# Side-chain swaps in a minibinder for a cystatin domain-containing protein

The target is a cystatin domain-containing protein from Esox lucius.

Target sequence: MILDWKIAVSLLVMISNMLCAAQPGAPHDANMHDHDVQEALRYAVFEHNKETNDNYRLLVKVVKAQKQVVSGTLYIFTVKMVKAGCNIGDQNTICRILGSSVIAEPYLCTFDVWTQPWLNKIDFKSECKE

Starting binder: SKEKAIEILEELEKKIDEMDVDDLRLEAAEDFDDEEVSLMLAKIKNAFDIVYQQSKSQGFSDEERREAYKEILKEFKKLLKQ

Folding the sequences together gives this model.
């Protein structure tokens, strides 16, 4: 039976190509006006606040936004954040419009949001300087 | 500077009762030359996003969310006049 070492080789080549195709490509600039980009950014800020769970952390500026094709979509945000002068859960009227904002120096963060919509899965990772 | 920020707030106030609450989102993309205006818009955007997340987690109605947005704009306008 001509089994199929040719078939086995073809399968190995396809599997190798699939593994290579699963590698991340280079990031590309994201369009900040796209709804998926805005939703990913909002998710990232919300998750950052959940991680710190103290003072409100405010998005001041998006320095860079990138998208990357992976198994799903990886959104990479470089942002400037500030720490507000009021705690999460303090009210009224959201701490007087964050007017107790400490004029703390902005700090720089990188937020990674990885979405795999077909799995209903979103992963978040942050790295902040300070 | 302050004048530009007030123009943006007044435009939002005119539209706030007419728009779908889901359309009352501020995009975070902006490069205004004036750092004061940029900070002001960032504060309003952050406050709106907090209200949005509270409405999702605590079950606020669309009208409760709209009223919260109106209160945010009213308070911030008050702060700018000081």
């Amino acid at each position: 039976m001509i089994l199929d070492w040719k078939i086995a080789v073809s399968l190995l080549v396809m599997i190798s190509n699939m593994l290579c195709a699963a590698q991340p490509g280079a990031p590309h600039d994201a369009n900040m006006h796209d709804h998926d980009v805005q939703e990913a950014l909002r998710y990232a800020v919300f998750e950052h606040n959940k991680e710190t769970n103290d003072n409100y952390r405010l998005l001041v500026k998006v320095v860079k936004a990138q998208k990357q094709v992976v198994s799903g979509t990886l959104y990479i945000f470089t942002v400037k954040m500030v720490k507000a002068g009021c705690n999460i859960g303090d009210q009224n009227t959201i701490c007087r419009i964050l007017g107790s904002s400490v004029i703390a120096e902005p700090y720089l963060c990188t937020f990674d949001v990885w979405t795999q919509p077909w799995l209903n899965k979103i992963d978040f990772k942050s790295e902040c300087k300070e | 500077s302050k004048e530009k920020a007030i123009e943006i707030l007044e435009e939002l106030e005119k539209k706030i009762d007419e728009m779908d609450v889901d359309d009352l989102r501020l995009e975070a993309a902006e490069d205004f030359d004036d750092e004061e205006v940029s900070l002001m818009l960032a504060k309003i955007k952050n406050a709106f996003d907090i209200v949005y997340q509270q409405s999702k987690s605590q079950g606020f109605s669309d009208e409760e969310r709209r009223e919260a947005y109106k209160e945010i704009l009213k308070e911030f306008k008050k702060l700018l006049k000081q």

All structures here are predicted, and every outcome is inferred from them rather than measured.

## I72→V

This swap is predicted to be neutral. In binder helix 4, isoleucine rests against target I97, while the shorter valine only grazes I94 and I97, suggesting that this contact contributes little. The starting design remains the running best.

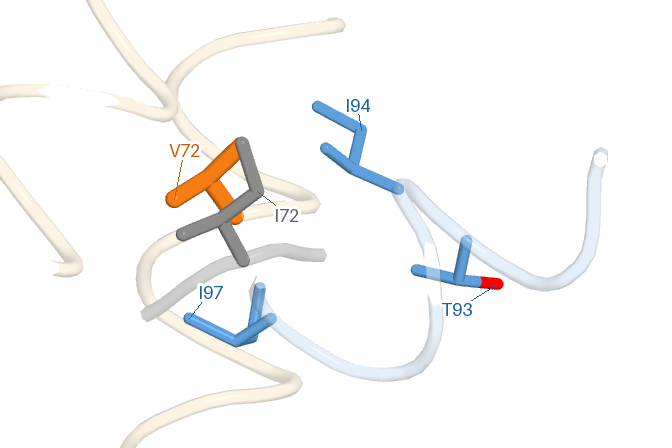
I72→V near target T93, I94 and I97, with the old side chain gray, the new one orange and the target's residues blue. Dashes in these pictures mark polar contacts in a single prediction; some don't hold up in repeat predictions, and the text doesn't count them.

## I16→V/F76→E

The pair ranks higher and becomes the running best. Binder position 16, in helix 1, has no steady target contact either way. In helix 4, glutamate gives up most of phenylalanine's contact with target I97, while binder L39 gains target I103. These contacts do not readily explain the improvement.

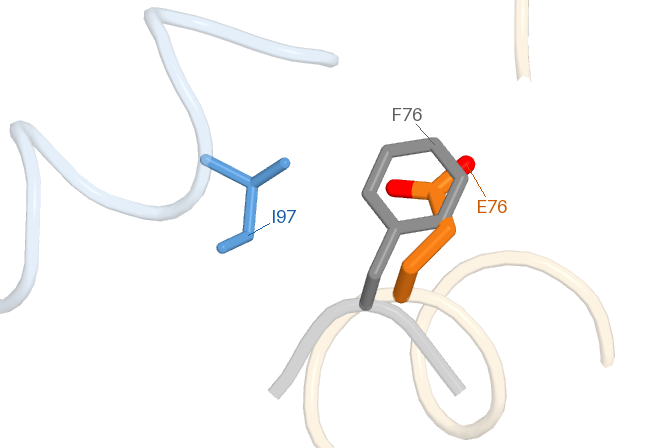
F76→E beside target I97.

## N46→R/V51→A

This variant ranks lower and is dropped. In binder helix 3, N46 touches target L58 and hydrogen-bonds to the L59 backbone. Arginine loses that bond and lies against target V45, F46, Y56 and L58 in a shifted pose, perhaps paying for a charge among hydrophobic residues. Binder position 51 only brushes target I94 either way.

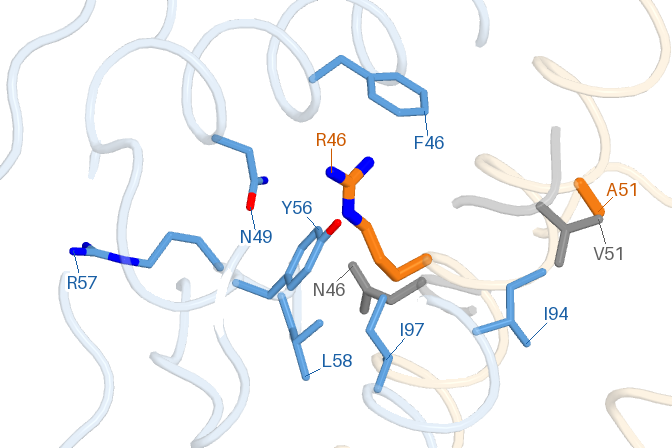
N46→R/V51→A with target F46, Y56, L58 and I94.

## N46→F

Phenylalanine is predicted to be beneficial and joins the running best. It also gives up the backbone hydrogen bond, but extends the binder's contact from target L58 to V45, F46, N49, Y56 and L98. Burying an uncharged ring in this largely hydrophobic patch probably outweighs the lost bond.

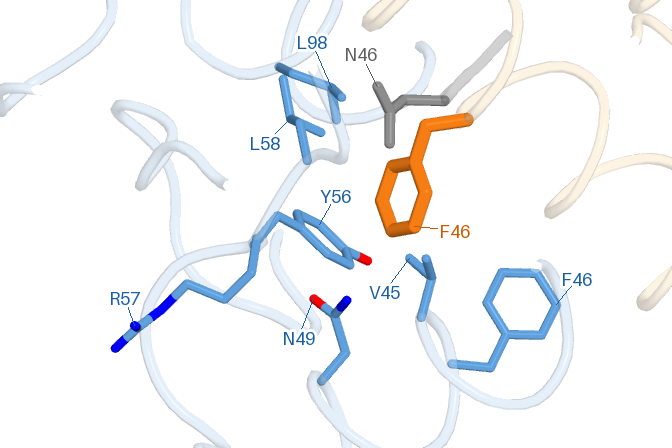
N46→F among target V45, F46, N49, Y56, L58 and L98.

## F46→Y/E76→Y

Together these rank far lower and are discarded. The binder shifts, and its Y46 loses target V45, N49 and L98 while gaining I97. Binder Y76 trades packing on target I97 for a hydrogen bond to its backbone and contact with L98. The added hydroxyl at 46 may suit the patch poorly, though either swap could be responsible.

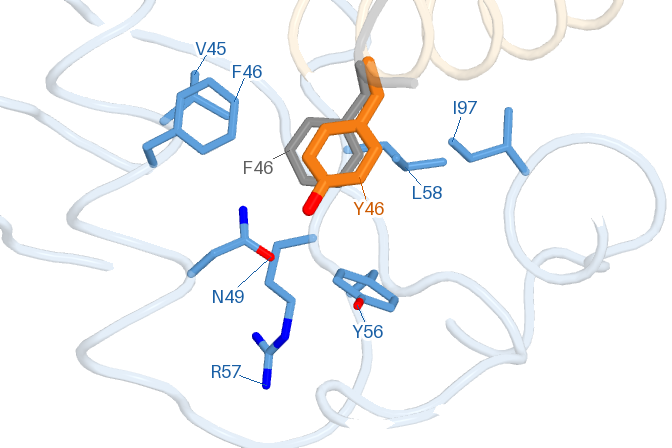
F46→Y with target V45, F46, Y56, L58 and I97.

## A42→M/E76→V

The prediction is deleterious, so the running best stands. In binder helix 3, methionine adds target L58 to alanine's contact with V60, while V76 touches target I97 as glutamate does. Binder F46 loses target V45, so the longer neighbor may be disturbing the ring's fit.

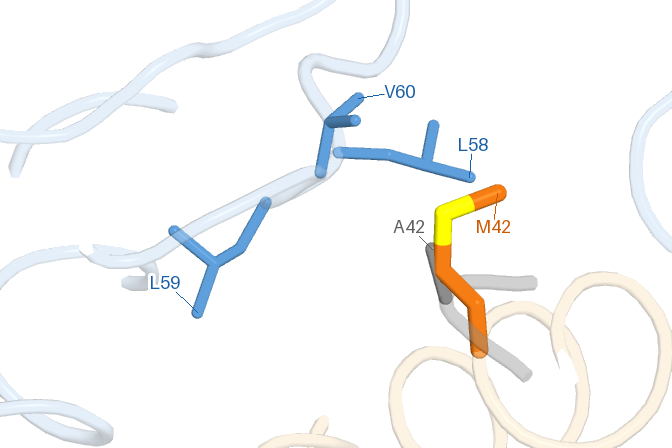
A42→M beside target L58, L59 and V60.

## K43→Y/F46→M

This variant ranks far lower and is set aside. Binder K43, in helix 3, normally lies against target I97, and binder F46 covers the hydrophobic patch. With both replaced, the binder has no reliable placement, and their effects cannot be separated.

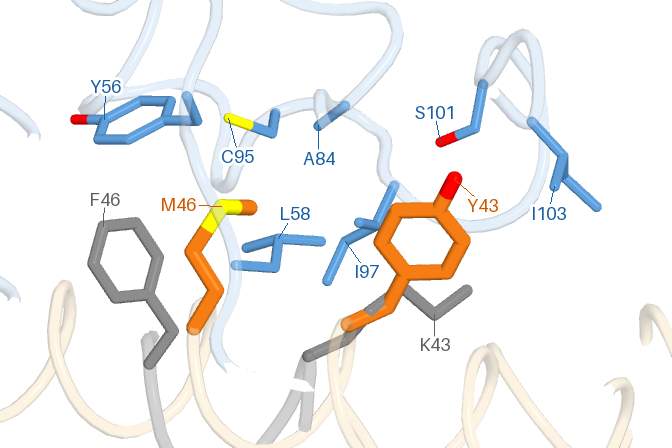
K43→Y/F46→M with target Y56, L58 and I97.

## K43→M/E71→Q

These swaps are predicted to be strongly deleterious and are not kept. Again the binding geometry is uncertain. Binder E71, in helix 4, only skims target T93, so suspicion falls more on position 43, where methionine retains a long chain but lacks lysine's charged tip.

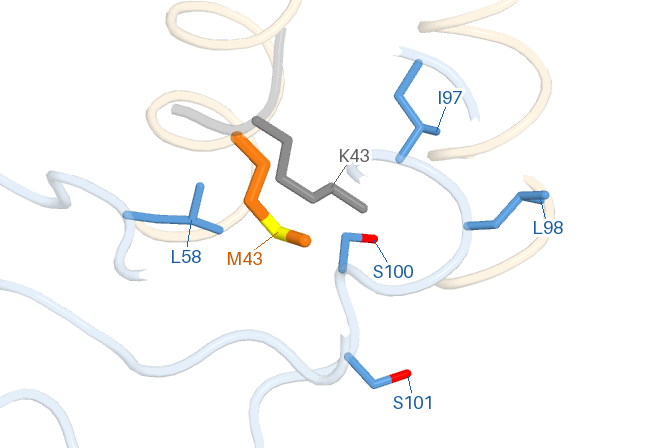
K43→M near target L58, I97, L98 and S100.

## L39→M/F46→W

The running best stays, as this pair ranks far lower. Binder L39, in helix 3, normally contacts target V102, but the variant yields no trustworthy complex. Tryptophan may be too bulky for the patch that phenylalanine fills, although methionine could share the blame.

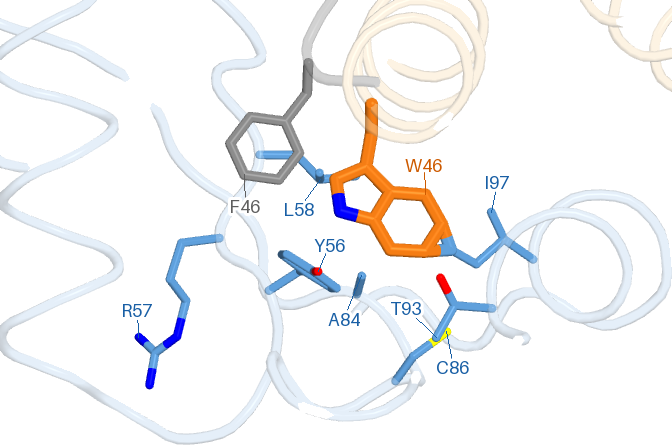
F46→W with target Y56, R57, L58 and I97.

## Q53→R

Arginine is predicted to be neutral and is not adopted. From binder helix 3, both side chains lean on target F46. That contact probably relies on their carbon stems, with little regard for the polar tip.

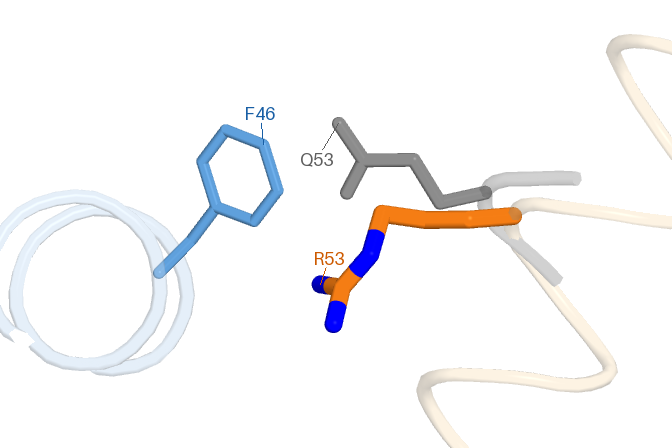
Q53→R beside target F46.

## L26→M/K43→D

This combination ranks far lower and is dropped. In the running best, binder L26 in helix 2 makes a backbone hydrogen bond to target R42; the variant has no dependable pose. Short, negative aspartate seems a poor substitute for lysine beside target I97, though no variant replaces K43 alone.

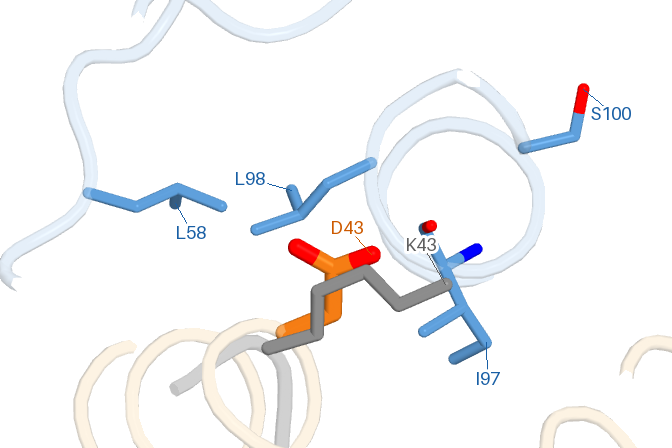
K43→D near target L58, I97, L98 and S100, with the variant laid onto the earlier design's pose.

## A29→L/F46→Y

The prediction is strongly deleterious, and neither swap is kept. Binder Y46 touches the same target residues as phenylalanine, while L29, in helix 2, just reaches target V60, where alanine has no steady contact. Binder K43 loses target I97. The hydroxyl may be costly to bury, but the contacts leave the size of the drop unexplained.

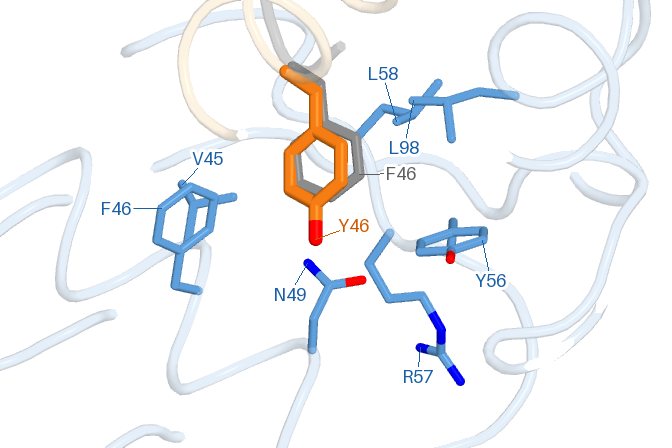
F46→Y among target V45, F46, N49, Y56, L58 and L98.

## E27→Q

The ranking hardly moves, and the running best is unchanged. Glutamate in binder helix 2 hydrogen-bonds to target H33 and touches Q38; glutamine holds neither. The pose shifts and binder K45 picks up target Q38 and L59, possibly compensating.

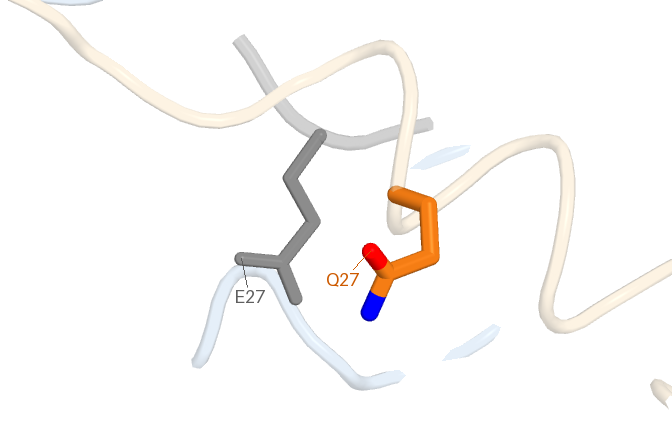
E27→Q, with the old binder laid onto the new pose and no target residue close enough to draw.

## L26→V

Valine is predicted to be neutral and is left behind. Binder position 26 loses its backbone hydrogen bond to target R42, but in the shifted pose binder Y52 bonds to target E39. The polar contacts here appear somewhat interchangeable.

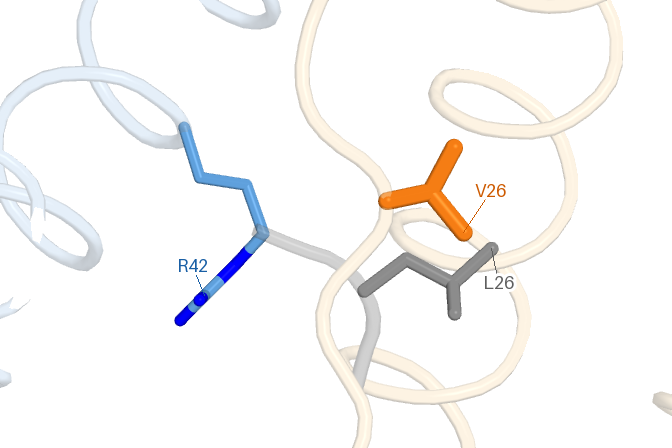
L26→V near target R42.

## A28→T/F46→R

This variant ranks far lower and goes no further. In binder helix 2, position 28 exchanges a backbone hydrogen bond to target Q38 for contact with V62. Binder R46 gains target I97 but loses V45, N49 and L98. As before, a charge in the hydrophobic patch is a plausible cause.

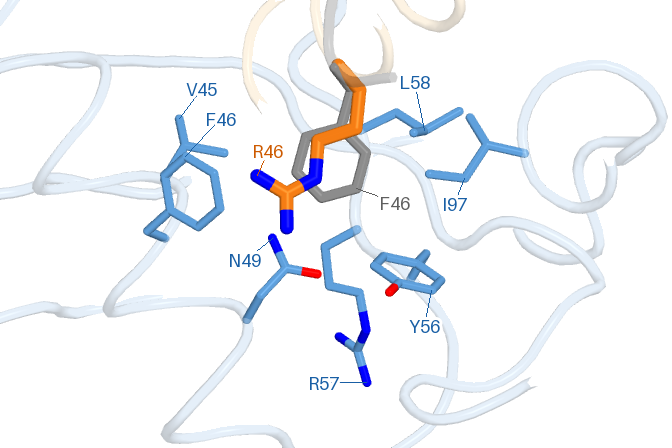
F46→R with target V45, F46, Y56, L58 and I97.

## L26→M/K45→F

Predicted to be beneficial, this pair becomes the running best. The pose shifts, and binder M26 settles against target M32 and H33 in place of the backbone bond to R42. In binder helix 3, F45 makes no steady contact but removes a positive charge near target R42, which now forms a salt bridge with binder D22. Better packing, less repulsion or both may contribute. M26 is evidently tolerated here, which points toward K43→D in the earlier pairing.

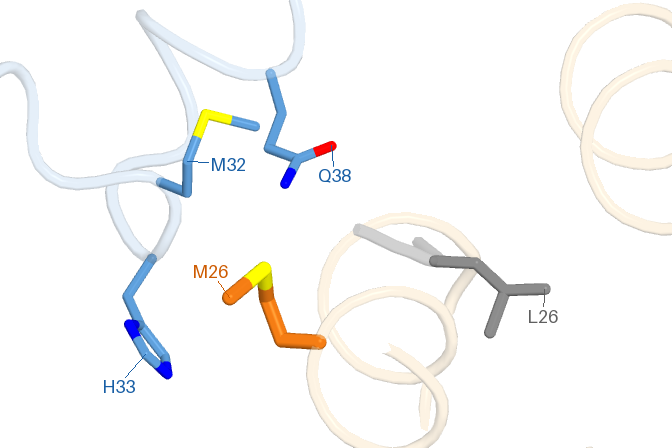
L26→M with target M32, H33 and Q38, the old binder laid onto the new pose.

## A29→L/Q53→R

The variant ranks lower and is not retained. Binder R53 keeps glutamine's contact with target F46, and binder L29 again only grazes target V60. Since Q53→R alone is neutral on an earlier design, leucine is the likelier cause, and may also have contributed to the drop alongside F46→Y.

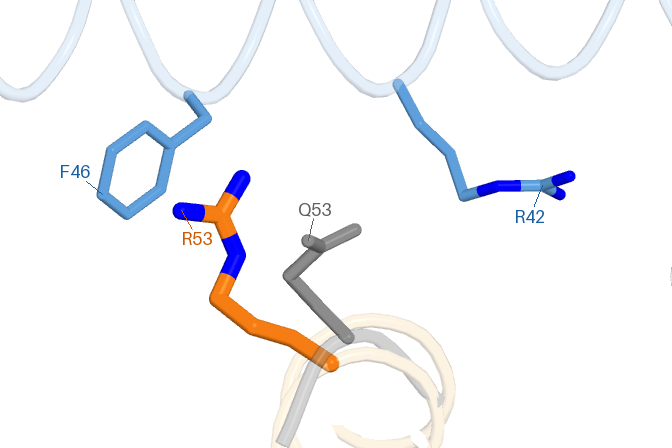
Q53→R near target R42 and F46.

## F32→M/L39→I

These swaps rank higher and are carried into the running best. In a binder loop, M32 lightly touches target V60, where phenylalanine has no steady contact. Binder I39 preserves leucine's contact with target V102, and binder I72 and E75 gain target L98. The hydrophobic fit may be closer, but neither swap can be credited alone.

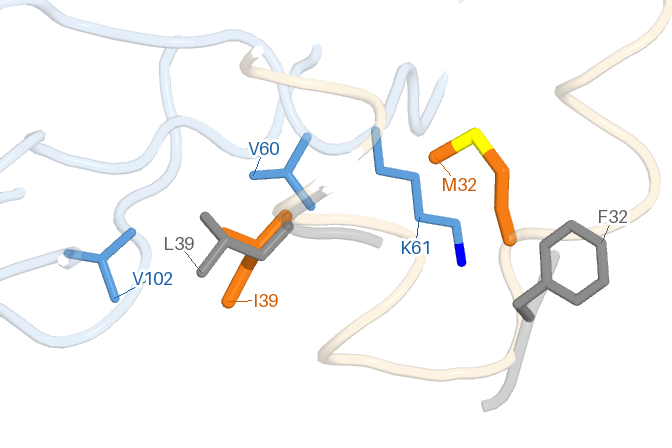
F32→M/L39→I with target V60, K61 and V102.

## F46→M

Methionine is predicted to be deleterious, so phenylalanine stays. Binder M46 keeps target F46 and L58 and gains L98, but loses V45, N49, Y56 and I97. Binder K43 also loses its hold on target I97 and L98. This isolated swap suggests that the patch rewards a flat ring's shape as well as hydrophobicity.

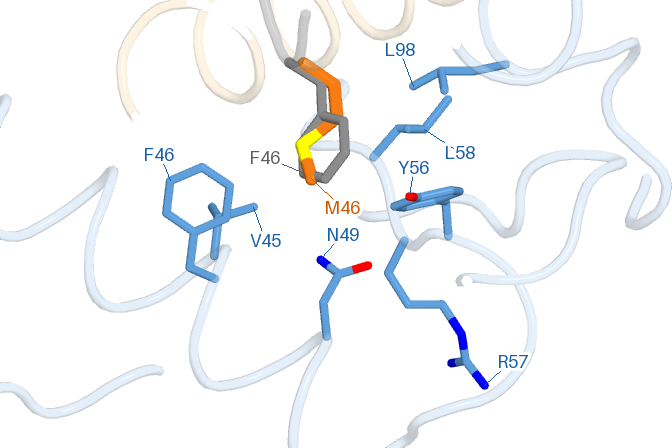
F46→M among target V45, F46, N49, Y56, L58 and L98.

## The resulting binder and what the target favors

The overall best carries I16→V/L26→M/F32→M/L39→I/K45→F/N46→F/F76→E. It ranks far higher than the start, and its interface is confidently predicted.

Final binder: SKEKAIEILEELEKKVDEMDVDDLRMEAAEDMDDEEVSIMLAKIFFAFDIVYQQSKSQGFSDEERREAYKEILKEEKKLLKQ

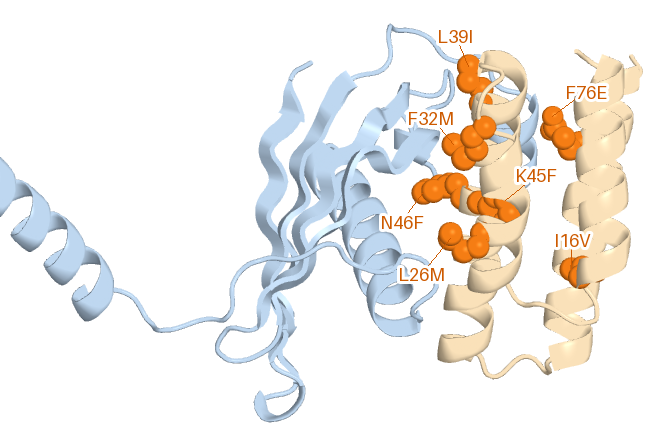
The final complex, with the target pale blue, the binder pale orange and side chains that differ from the start as orange spheres.

Above all, the predictions favor phenylalanine at binder position 46, against target V45, F46, N49, Y56, L58 and I97. Asparagine and methionine rank lower there, as does every paired variant containing arginine, tyrosine or tryptophan. They also favor keeping binder K43, whose stem lies along target L58, I97 and L98, and which hydrogen-bonds to the L98 and S100 backbone. Each variant replacing it ranks far lower, though always with a second swap.

Around this center, the favored design places aliphatic side chains: binder I39 on target V102, a small A42 on target V60, I50 on target F46 and I94, and M26 on target M32 and H33. Its polar edge is complementary in charge, with binder D22 and D49 pairing with target R42, and binder K56 with target E39.

Binder positions 27, 53 and 72 appear tolerant of the swaps tried singly. On paired evidence, the predictions discourage extra bulk at binder positions 29 and 42 and a positive charge at 45, near target R42.